Target: HTH araC/xylS-type domain-containing protein, from Leptolyngbyaceae

Target sequence: MQSSLNHIHEALDADLKLADLAAIAGLSPFHLSHQFKQAMGVALYQYVLQQRVERAKQLLQQTNHAIVEIALLCGFNSHSHLSKQFRQATGTTPSAYRAIVQ

Starting binder, an 80-residue minibinder and the first current lead: SPPPSKATLVELFARIQQAPPEERPPLVEEFVDAVMEIADAEGDDDDDDLDALIDAFTEAALNGGDEAPRLFDEILARLA

The two are predicted to dock like this:
């Protein structure tokens, strides 16, 4: 479990596949998904998304990167993907969030 | 403040076209926020075709491509 968590945090900007995380943990994808939810209390996909949003918050505060650049740096597929997920998690858009924290 | 409308989008696009390249990213971000707010109010927040138009528009507007006006028109036409 811990090695999969380490890989998630080290590779947030990469395409994180369940099969790759399972191979790192020495588990089948099915067993990783179940064990992750039991240990962490949230689904693996939801956890990765939450970590990507938290990283986006840091970049919005600490840099002047365009939203499209932050999306790619955090492993989101696009500007619209980041904006939707960020709004679902925080209640505001990335650009509105930046206006508050900077 | 009033919710964004198609008139808001027209104004933002005019500002994007007139802005030097270094000033475009925050205007494009404001445009995208407005589009998504209009779409959410219409119950269209699961529209993958609109998302693809938004992303294509963002690329064209920031990279100086001449497709931004056509993509703008397609976005307006797709919004109710």
């Amino acid at each position: 479990m811990q090695s999969s968590l380490n890989h998630i945090h080290e590779a947030l900007d990469a395409d994180l596949k369940l099969a790759d995380l399972a191979a790192i943990a020495g588990l089948s994808p099915f067993h990783l998904s179940h064990q992750f939810k039991q240990a962490m209390g949230v689904a693996l996909y939801q956890y990765v998304l939450q970590q990507r949003v938290e990283r986006a918050k840091q970049l919005l505060q600490q840099t002047n990167h365009a939203i499209v650049e932050i999306a790619l740096l955090c492993g989101f597929n696009s500007h619209s993907h980041l904006s939707k997920q960020f709004r679902q998690a925080t209640g505001t858009t990335p650009s509105a969030y930046r206006a508050i924290v900077q | 403040s009033p919710p964004p409308s198609k008139a808001t989008l027209v104004e933002l696009f005019a500002r994007i076209q007139q802005a030097p390249p270094e000033e475009r990213p925050p205007l494009v971000e404001e445009f995208v926020d407005a589009v998504m707010e209009i779409a959410d109010a219409e119950g269209d927040d699961d529209d993958d075709d609109l998302d693809a138009l938004i992303d294509a528009f963002t690329e064209a507007a920031l990279n100086g491509g001449d497709e931004a006006p056509r993509l703008f028109d397609e976005i307006l036409a797709r919004l109710a």

Every structure and every outcome on this page is computed; none of these binders has been made or tested, so all statements about binding are predictions.

## Variant 1: D51F, I54F, D55N

All three swaps fall on the binder's helix 3. D51F trades a small, negatively charged side chain for a large aromatic one, I54F trades one nonpolar side chain for a bulkier one, and D55N keeps roughly the same size but removes the charge. The starting binder has no reliable predicted placement on the target, so the old residues cannot be assigned any contacts.

The variant ranks lower than the current lead, which stays as it is. The new side chains have no dependable placement either, so the contacts offer no explanation, and the three swaps cannot be told apart.

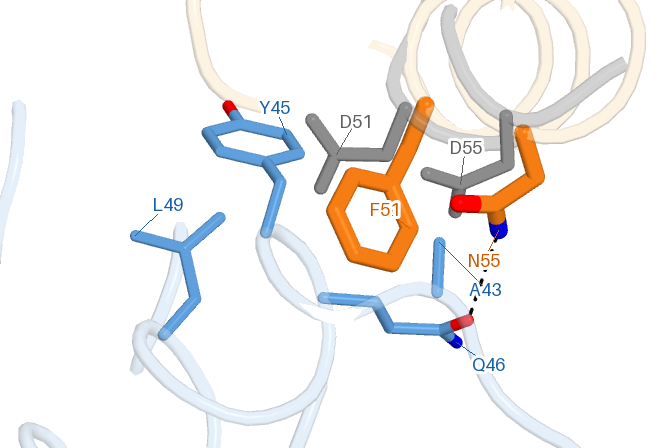
D51F and D55N near target residues A43, Y45, Q46 and L49, with the old side chains in gray, the new ones in orange and the target's residues in blue. Each close-up shows one of several predicted models, with close polar atoms joined by dashes; some don't hold up in repeat predictions, and the text doesn't count them.

## Variant 2: M36Y, E37W, D51S

Two neighbours on the binder's helix 2 become aromatic here: M36, which is flexible and nonpolar, and E37, which is negatively charged. On helix 3, D51S replaces an acid with a small neutral residue. The current lead is still the starting binder, so what these residues touch remains unknown.

Predicted binding is reduced, and the lead does not change. This variant also lacks a trustworthy pose. Large aromatic side chains can add contact area where there is a surface to receive them, but nothing here shows that Y36 or W37 finds one.

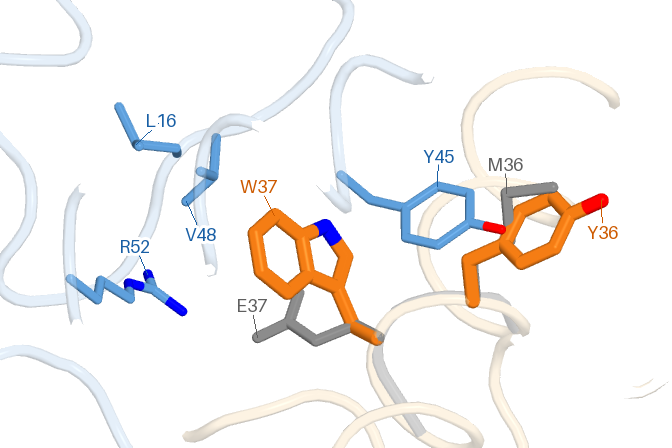
M36Y and E37W near target residues L16, Y45, V48 and R52.

## Variant 3: E29R, E37M

Both swaps are on the binder's helix 2. E29R reverses a charge, from negative to positive, while E37M replaces a charged side chain with a nonpolar one of similar length. Neither glutamate has an established partner on the target at this stage.

The variant ranks lower, and the starting binder remains the current lead. With no well-defined pose before or after, it is impossible to say whether the reversed charge, the lost charge or the pair together is responsible.

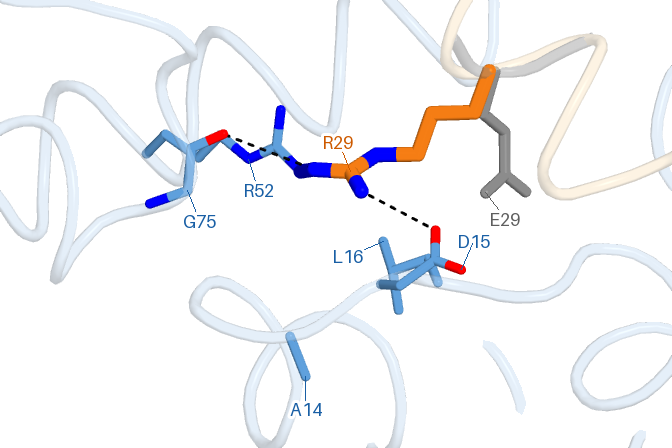
E29R near target residues A14, D15, L16, R52 and G75.

## Variant 4: E29Q, M36Q

Helix 2 of the binder changes again, this time with glutamine at two positions. E29Q keeps the shape of the side chain almost intact but takes away its charge. M36Q exchanges a nonpolar side chain for a polar one of similar length. The old contacts are still undefined.

Once more the result is a lower rank, and the lead is kept. The predicted placement stays uncertain, so this loss cannot be traced to particular contacts.

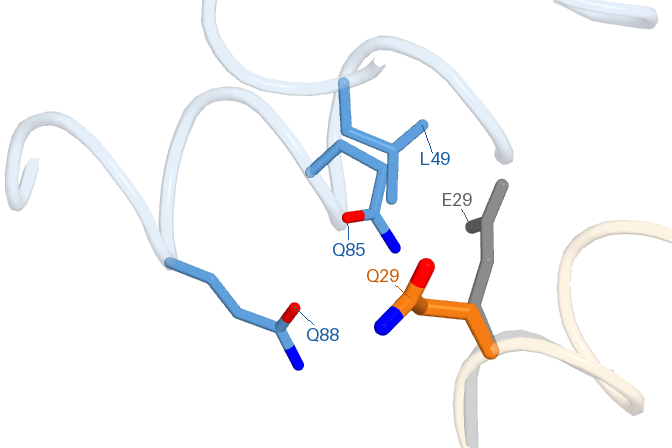
E29Q near target residues L49, Q85 and Q88.

## Variant 5: T58V

This variant makes a single swap, on the binder's helix 3. Threonine and valine are close in size and shape; the difference is that valine has a methyl group where threonine has a hydroxyl. In the current lead, T58 has no reliably placed contact.

Predicted binding is improved, and T58V is carried forward into the new current lead. The model now places the binder with confidence, and V58 rests against the target's V68 and H79. A likely reason is that the fully nonpolar side chain suits the nonpolar V68 better than one carrying a hydroxyl.

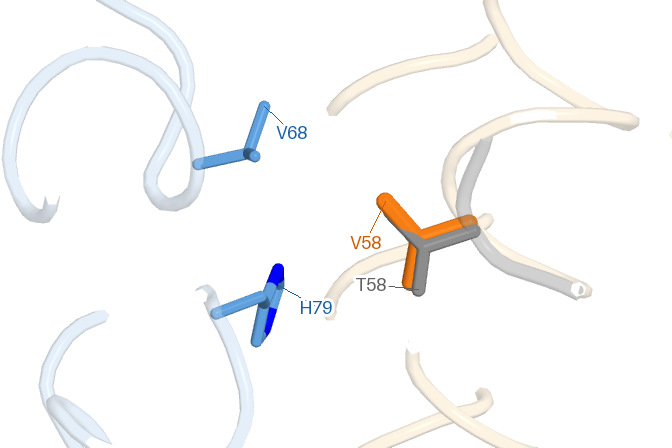
T58V beside target residues V68 and H79.

## Variant 6: E29D, L62R

In the current lead, E29 on the binder's helix 2 hydrogen-bonds to the backbone of the target's I67 and lies against that residue. L62, on helix 3, only grazes the target's V68. E29D shortens an acidic side chain while keeping its charge; L62R turns a nonpolar side chain into a long, positively charged one.

The variant ranks higher, and both swaps are carried forward. D29 keeps the same contacts with I67. R62 now lies along V68 and forms a salt bridge with the target's E69, and the binder's D51 gains contact with the target's S80. The new pairing of opposite charges is a plausible source of the gain, though the two swaps are not tested separately.

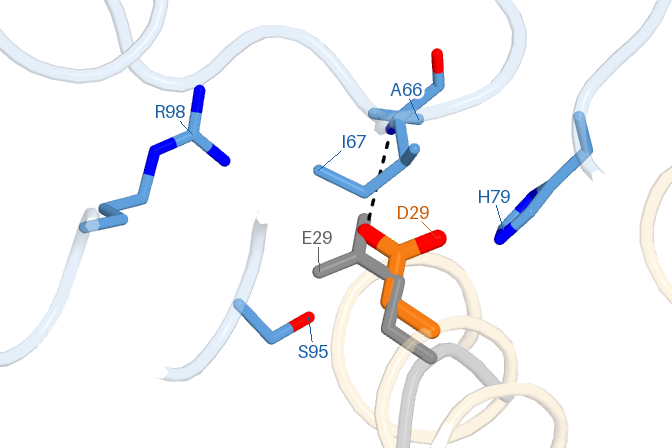
E29D near target residues A66, I67, H79, S95 and R98.

## Variant 7: E30Y, V32I

Both positions are on the binder's helix 2. E30 makes only marginal contact with the target's S95, while V32 sits against the target's H79. E30Y brings in a large aromatic side chain in place of an acid, and V32I adds one carbon to a nonpolar residue.

Predicted binding is much reduced, and the lead is unchanged. Yet Y30 now makes fuller contact with S95, and I32 still touches H79. The listed contacts therefore do not explain the drop, and they serve as a reminder that more contact at one position need not mean a better predicted complex.

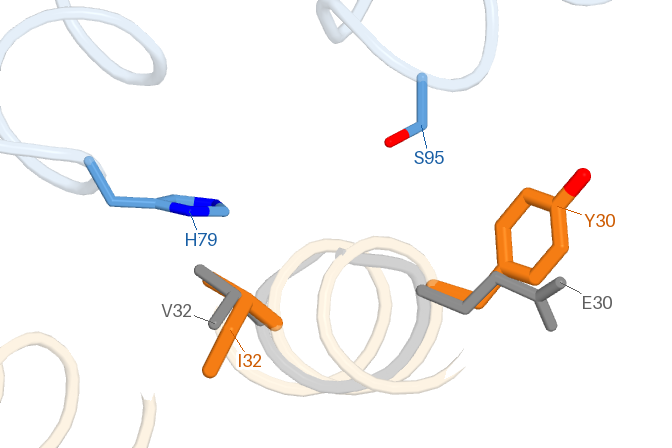
V32I and E30Y near target residues H79 and S95.

## Variant 8: E37M, D51R

E37, on the binder's helix 2, lies at the edge of the target's R87. D51, on helix 3, touches the target's S80 and K84 and forms a salt bridge with K84. E37M removes a negative charge, and D51R replaces a negative charge with a positive one.

This variant ranks far lower, so the current lead stays. The confident placement disappears, and no new contacts can be assigned. One probable contributor is charge: an arginine at position 51 would face K84 with a like charge instead of an opposite one. The part played by E37M remains open.

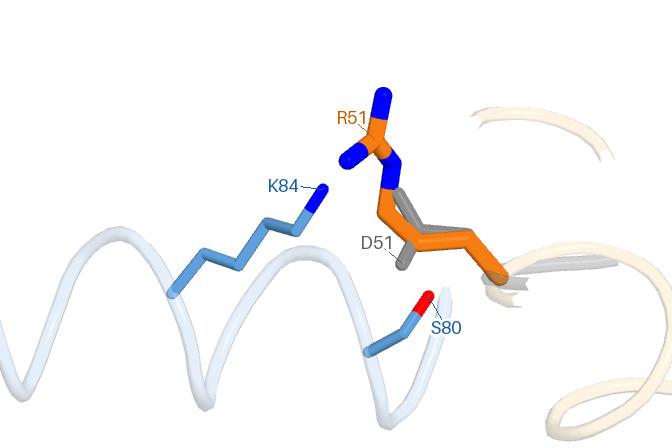
D51R near target residues S80 and K84, with the variant laid onto the earlier design's pose.

## Variant 9: D45F, R62Y

D45 is in a loop of the binder, where its backbone, not its side chain, hydrogen-bonds to the target's K84. R62, on helix 3, lies against the target's V68 and pairs with E69 in a salt bridge. Both swaps introduce aromatic residues in place of charged ones.

Predicted binding falls sharply, and neither swap is kept. The pose is no longer reliable. Tyrosine has no positive charge to offer E69, which may account for part of the loss, but D45F changes at the same time and could matter as much.

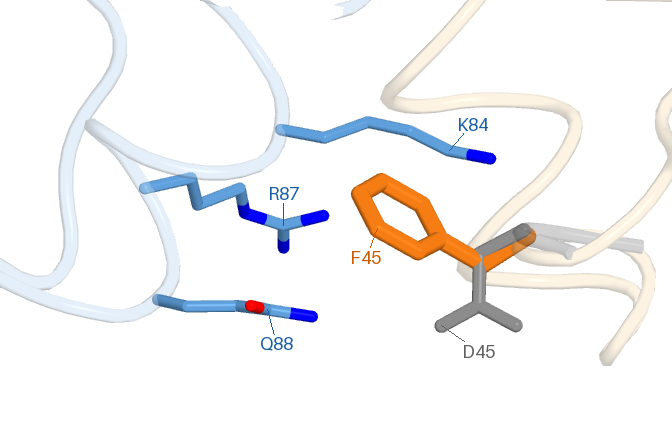
D45F near target residues K84, R87 and Q88.

## Variant 10: D29Q

Here one residue changes alone. D29, on the binder's helix 2, hydrogen-bonds to the backbone of the target's I67 and rests against it. Glutamine is longer than aspartate and carries no charge, although it can still form hydrogen bonds.

The variant ranks far lower, and D29 stays in the current lead. The confident pose is gone, and with it any assignable contact for Q29. Because this is a single swap, the loss belongs to position 29. Both aspartate and glutamate hold the I67 contact in other versions of the binder, so the missing negative charge is a reasonable suspect.

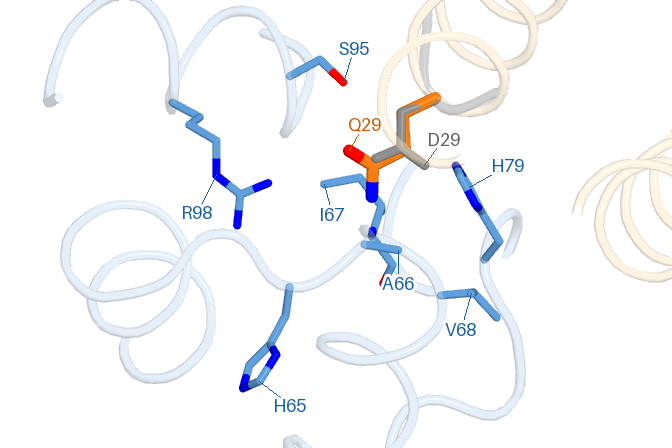
D29Q near target residues H65, A66, I67, V68, H79, S95 and R98, with the variant laid onto the earlier design's pose.

## Variant 11: S5T, P25S

S5 sits in a loop of the binder and has no lasting contact with the target. P25, on helix 2, makes slight contact with the target's A66. S5T adds a methyl group; P25S replaces a rigid, nonpolar residue with a small polar one.

The variant ranks higher, and both swaps join the current lead. Their contacts hardly differ from before: T5 still has no steady partner, and S25 still only brushes A66. The interface does not show where the improvement comes from, nor which swap supplies it.

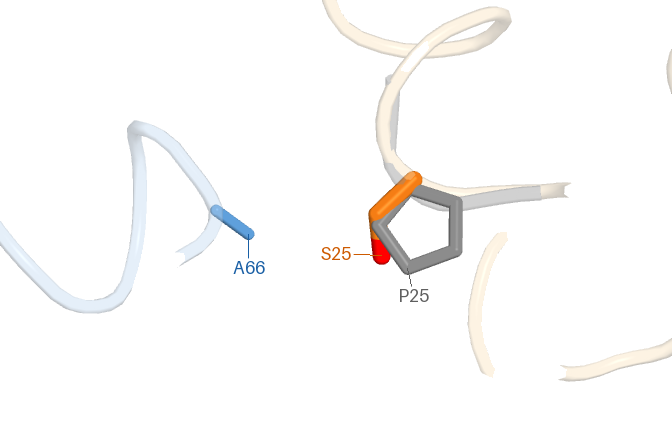
P25S beside target residue A66.

## Variant 12: E30Q

Another single swap on the binder's helix 2 replaces E30 with a neutral residue of nearly the same shape. In the current lead, E30 has no steady contact with the target.

Predicted binding is essentially unchanged, and the lead is kept as it was. Q30 has no lasting contact either. That fits the result: where a side chain has no firm partner, removing its charge may cost little.

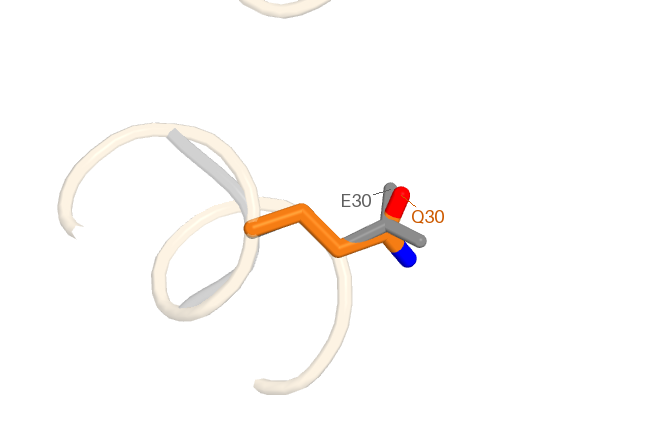
E30Q, with no target residue close enough to be drawn.

## Variant 13: S25I, D40Q

S25 and D40 are both on the binder's helix 2. S25 lightly touches the target's A66, and D40 forms a salt bridge with the target's R87. S25I brings in a larger nonpolar side chain, while D40Q gives up a negative charge but keeps the ability to hydrogen-bond.

The variant ranks lower, leaving the lead in place. I25 does make fuller contact with A66, and Q40 still reaches R87, now through a hydrogen bond. Giving up an ionic pairing for a neutral one is a likely cost, although S25I cannot be cleared of blame.

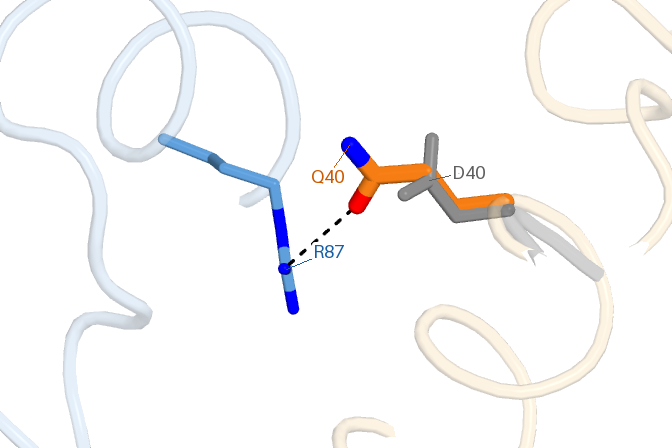
D40Q beside target residue R87.

## Variant 14: P4L, M36D, R62K

P4 is in a loop and has no steady target contact. M36, on the binder's helix 2, lies against the target's S80, S83 and K84. R62, on helix 3, touches the target's V68 and holds a salt bridge with E69. M36D swaps a long nonpolar side chain for a short acidic one; R62K retains the positive charge in a different side chain.

Predicted binding is far weaker, and none of the three swaps is carried forward. The reliable pose is lost. M36D gives up nonpolar bulk that had been in contact with the target, which could be part of the cause, but the three changes are inseparable.

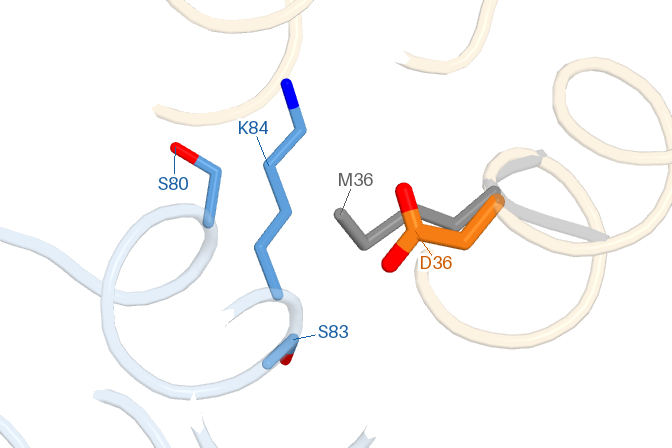
M36D near target residues S80, S83 and K84, with the variant laid onto the earlier design's pose.

## Variant 15: D29E, D33E

Two aspartates on the binder's helix 2 each become one carbon longer without losing their charge. D29 hydrogen-bonds to the backbone of the target's I67 and rests against it. D33 hydrogen-bonds to the target's T93 and S95 and also lies against T93.

The variant ranks far lower, and both aspartates stay in the lead. Surprisingly, the old contacts all survive, and E33 even adds a hydrogen bond to the backbone of S95. The contacts leave this large drop unexplained.

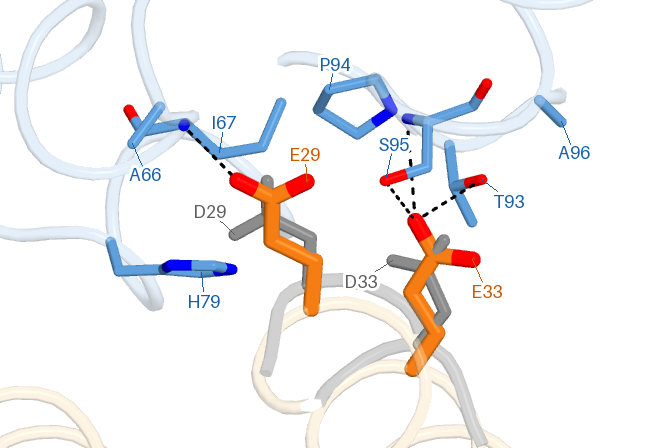
D33E and D29E near target residues A66, I67, H79, T93, P94, S95 and A96.

## Variant 16: D33H, E37W, D40Y

Three swaps bring ring-bearing side chains to the binder's helix 2. D33 hydrogen-bonds to the target's T93 and S95 and touches T93; E37 has no steady contact; D40 forms a salt bridge with the target's R87. All three old residues are acidic, and none of the replacements is.

Predicted binding drops a long way, and the lead does not move. No confident placement remains. Y40 cannot supply the negative charge that pairs with R87, a probable handicap, but the separate effects of D33H and E37W are unknown.

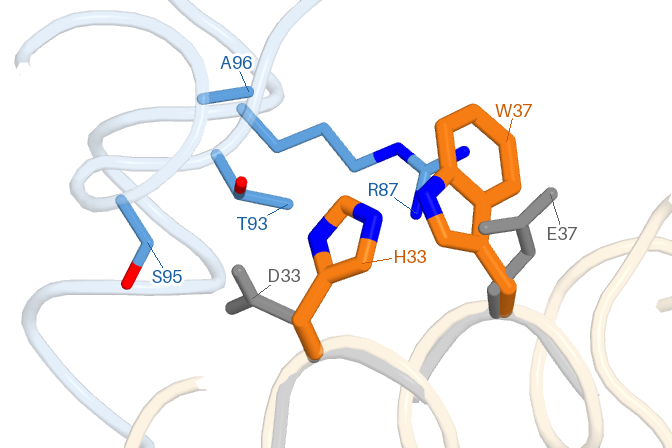
D33H and E37W near target residues R87, T93, S95 and A96, with the variant laid onto the earlier design's pose.

## Variant 17: E30Q, M36I, E37I

All three positions are on the binder's helix 2. E30 and E37 have no steady target contact in the current lead, while M36 lies against the target's S80, S83 and K84. E30Q removes a charge, M36I replaces a flexible nonpolar side chain with a branched one, and E37I turns an acid into a nonpolar residue.

The variant ranks higher, and all three swaps are carried forward. I37 now rests against the target's T93, and Q30 grazes S95. I36 keeps its contact with K84 but not those with the two serines. D33, itself unchanged, gains contact with S95 and hydrogen bonds to the backbone of S95 and A96. Since E30Q alone leaves this same lead's rank unchanged, the gain more likely depends on M36I, E37I or the combination; the new nonpolar contact at T93 may help.

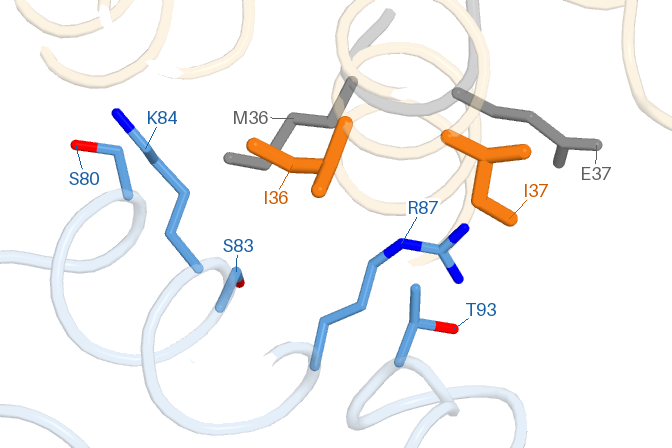
M36I and E37I near target residues S80, S83, K84, R87 and T93.

## The overall best

The last variant is the overall best, and it ranks far higher than the starting binder. It carries S5T, P25S, E29D, E30Q, M36I, E37I, T58V and L62R, and its predicted placement is confident.

Final sequence: SPPPTKATLVELFARIQQAPPEERSPLVDQFVDAVIIIADAEGDDDDDDLDALIDAFVEAARNGGDEAPRLFDEILARLA

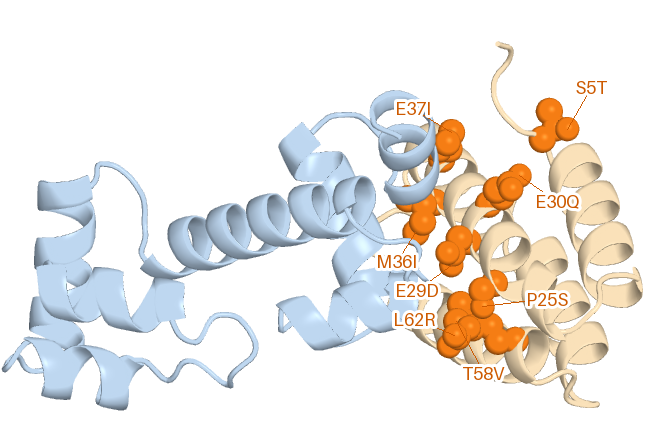
The whole final complex, with the target in pale blue, the binder in pale orange and the side chains that differ from the start shown as orange spheres.

## What this target wants from a binder

The predictions favor a binder that sets two helices against the target, with acids facing its basic and polar residues and small nonpolar side chains between them.

On helix 2, position 29 wants an acid to reach the backbone of I67. Neutral glutamine fails there even as a lone swap. Aspartate is the best-supported choice at 33, where it meets T93, S95 and A96; glutamate and histidine appear only in losing combinations. An acid at 40 pairs with R87, and both neutral replacements tried there come in variants that rank lower. Position 32 holds a valine against H79. Nonpolar isoleucine serves at 36 and 37, beside K84 and T93, but nonpolar character alone is no guarantee at 37, since methionine and tryptophan occur there only in losing combinations. Position 30 tolerates either glutamate or glutamine.

On helix 3, valine at 58 has the clearest support: a single swap that brings contact with V68 and H79. Arginine at 62 covers V68 and pairs with E69. An acid at 51 suits K84, while D55 hydrogen-bonds to S78 and S80, and I54 rests against S80. In the loop between these helices, the backbone at 45 also bonds to K84.

What to avoid, then, is removing the acid at 29 and, with less certainty, placing a positive charge opposite K84, neutralizing the partners of R87 or E69, or adding bulky aromatics along these helices. Most of those warnings come from swaps made together, so they are cautions rather than rules. Added or preserved contacts are not enough by themselves either: some variants keep theirs and still rank far lower.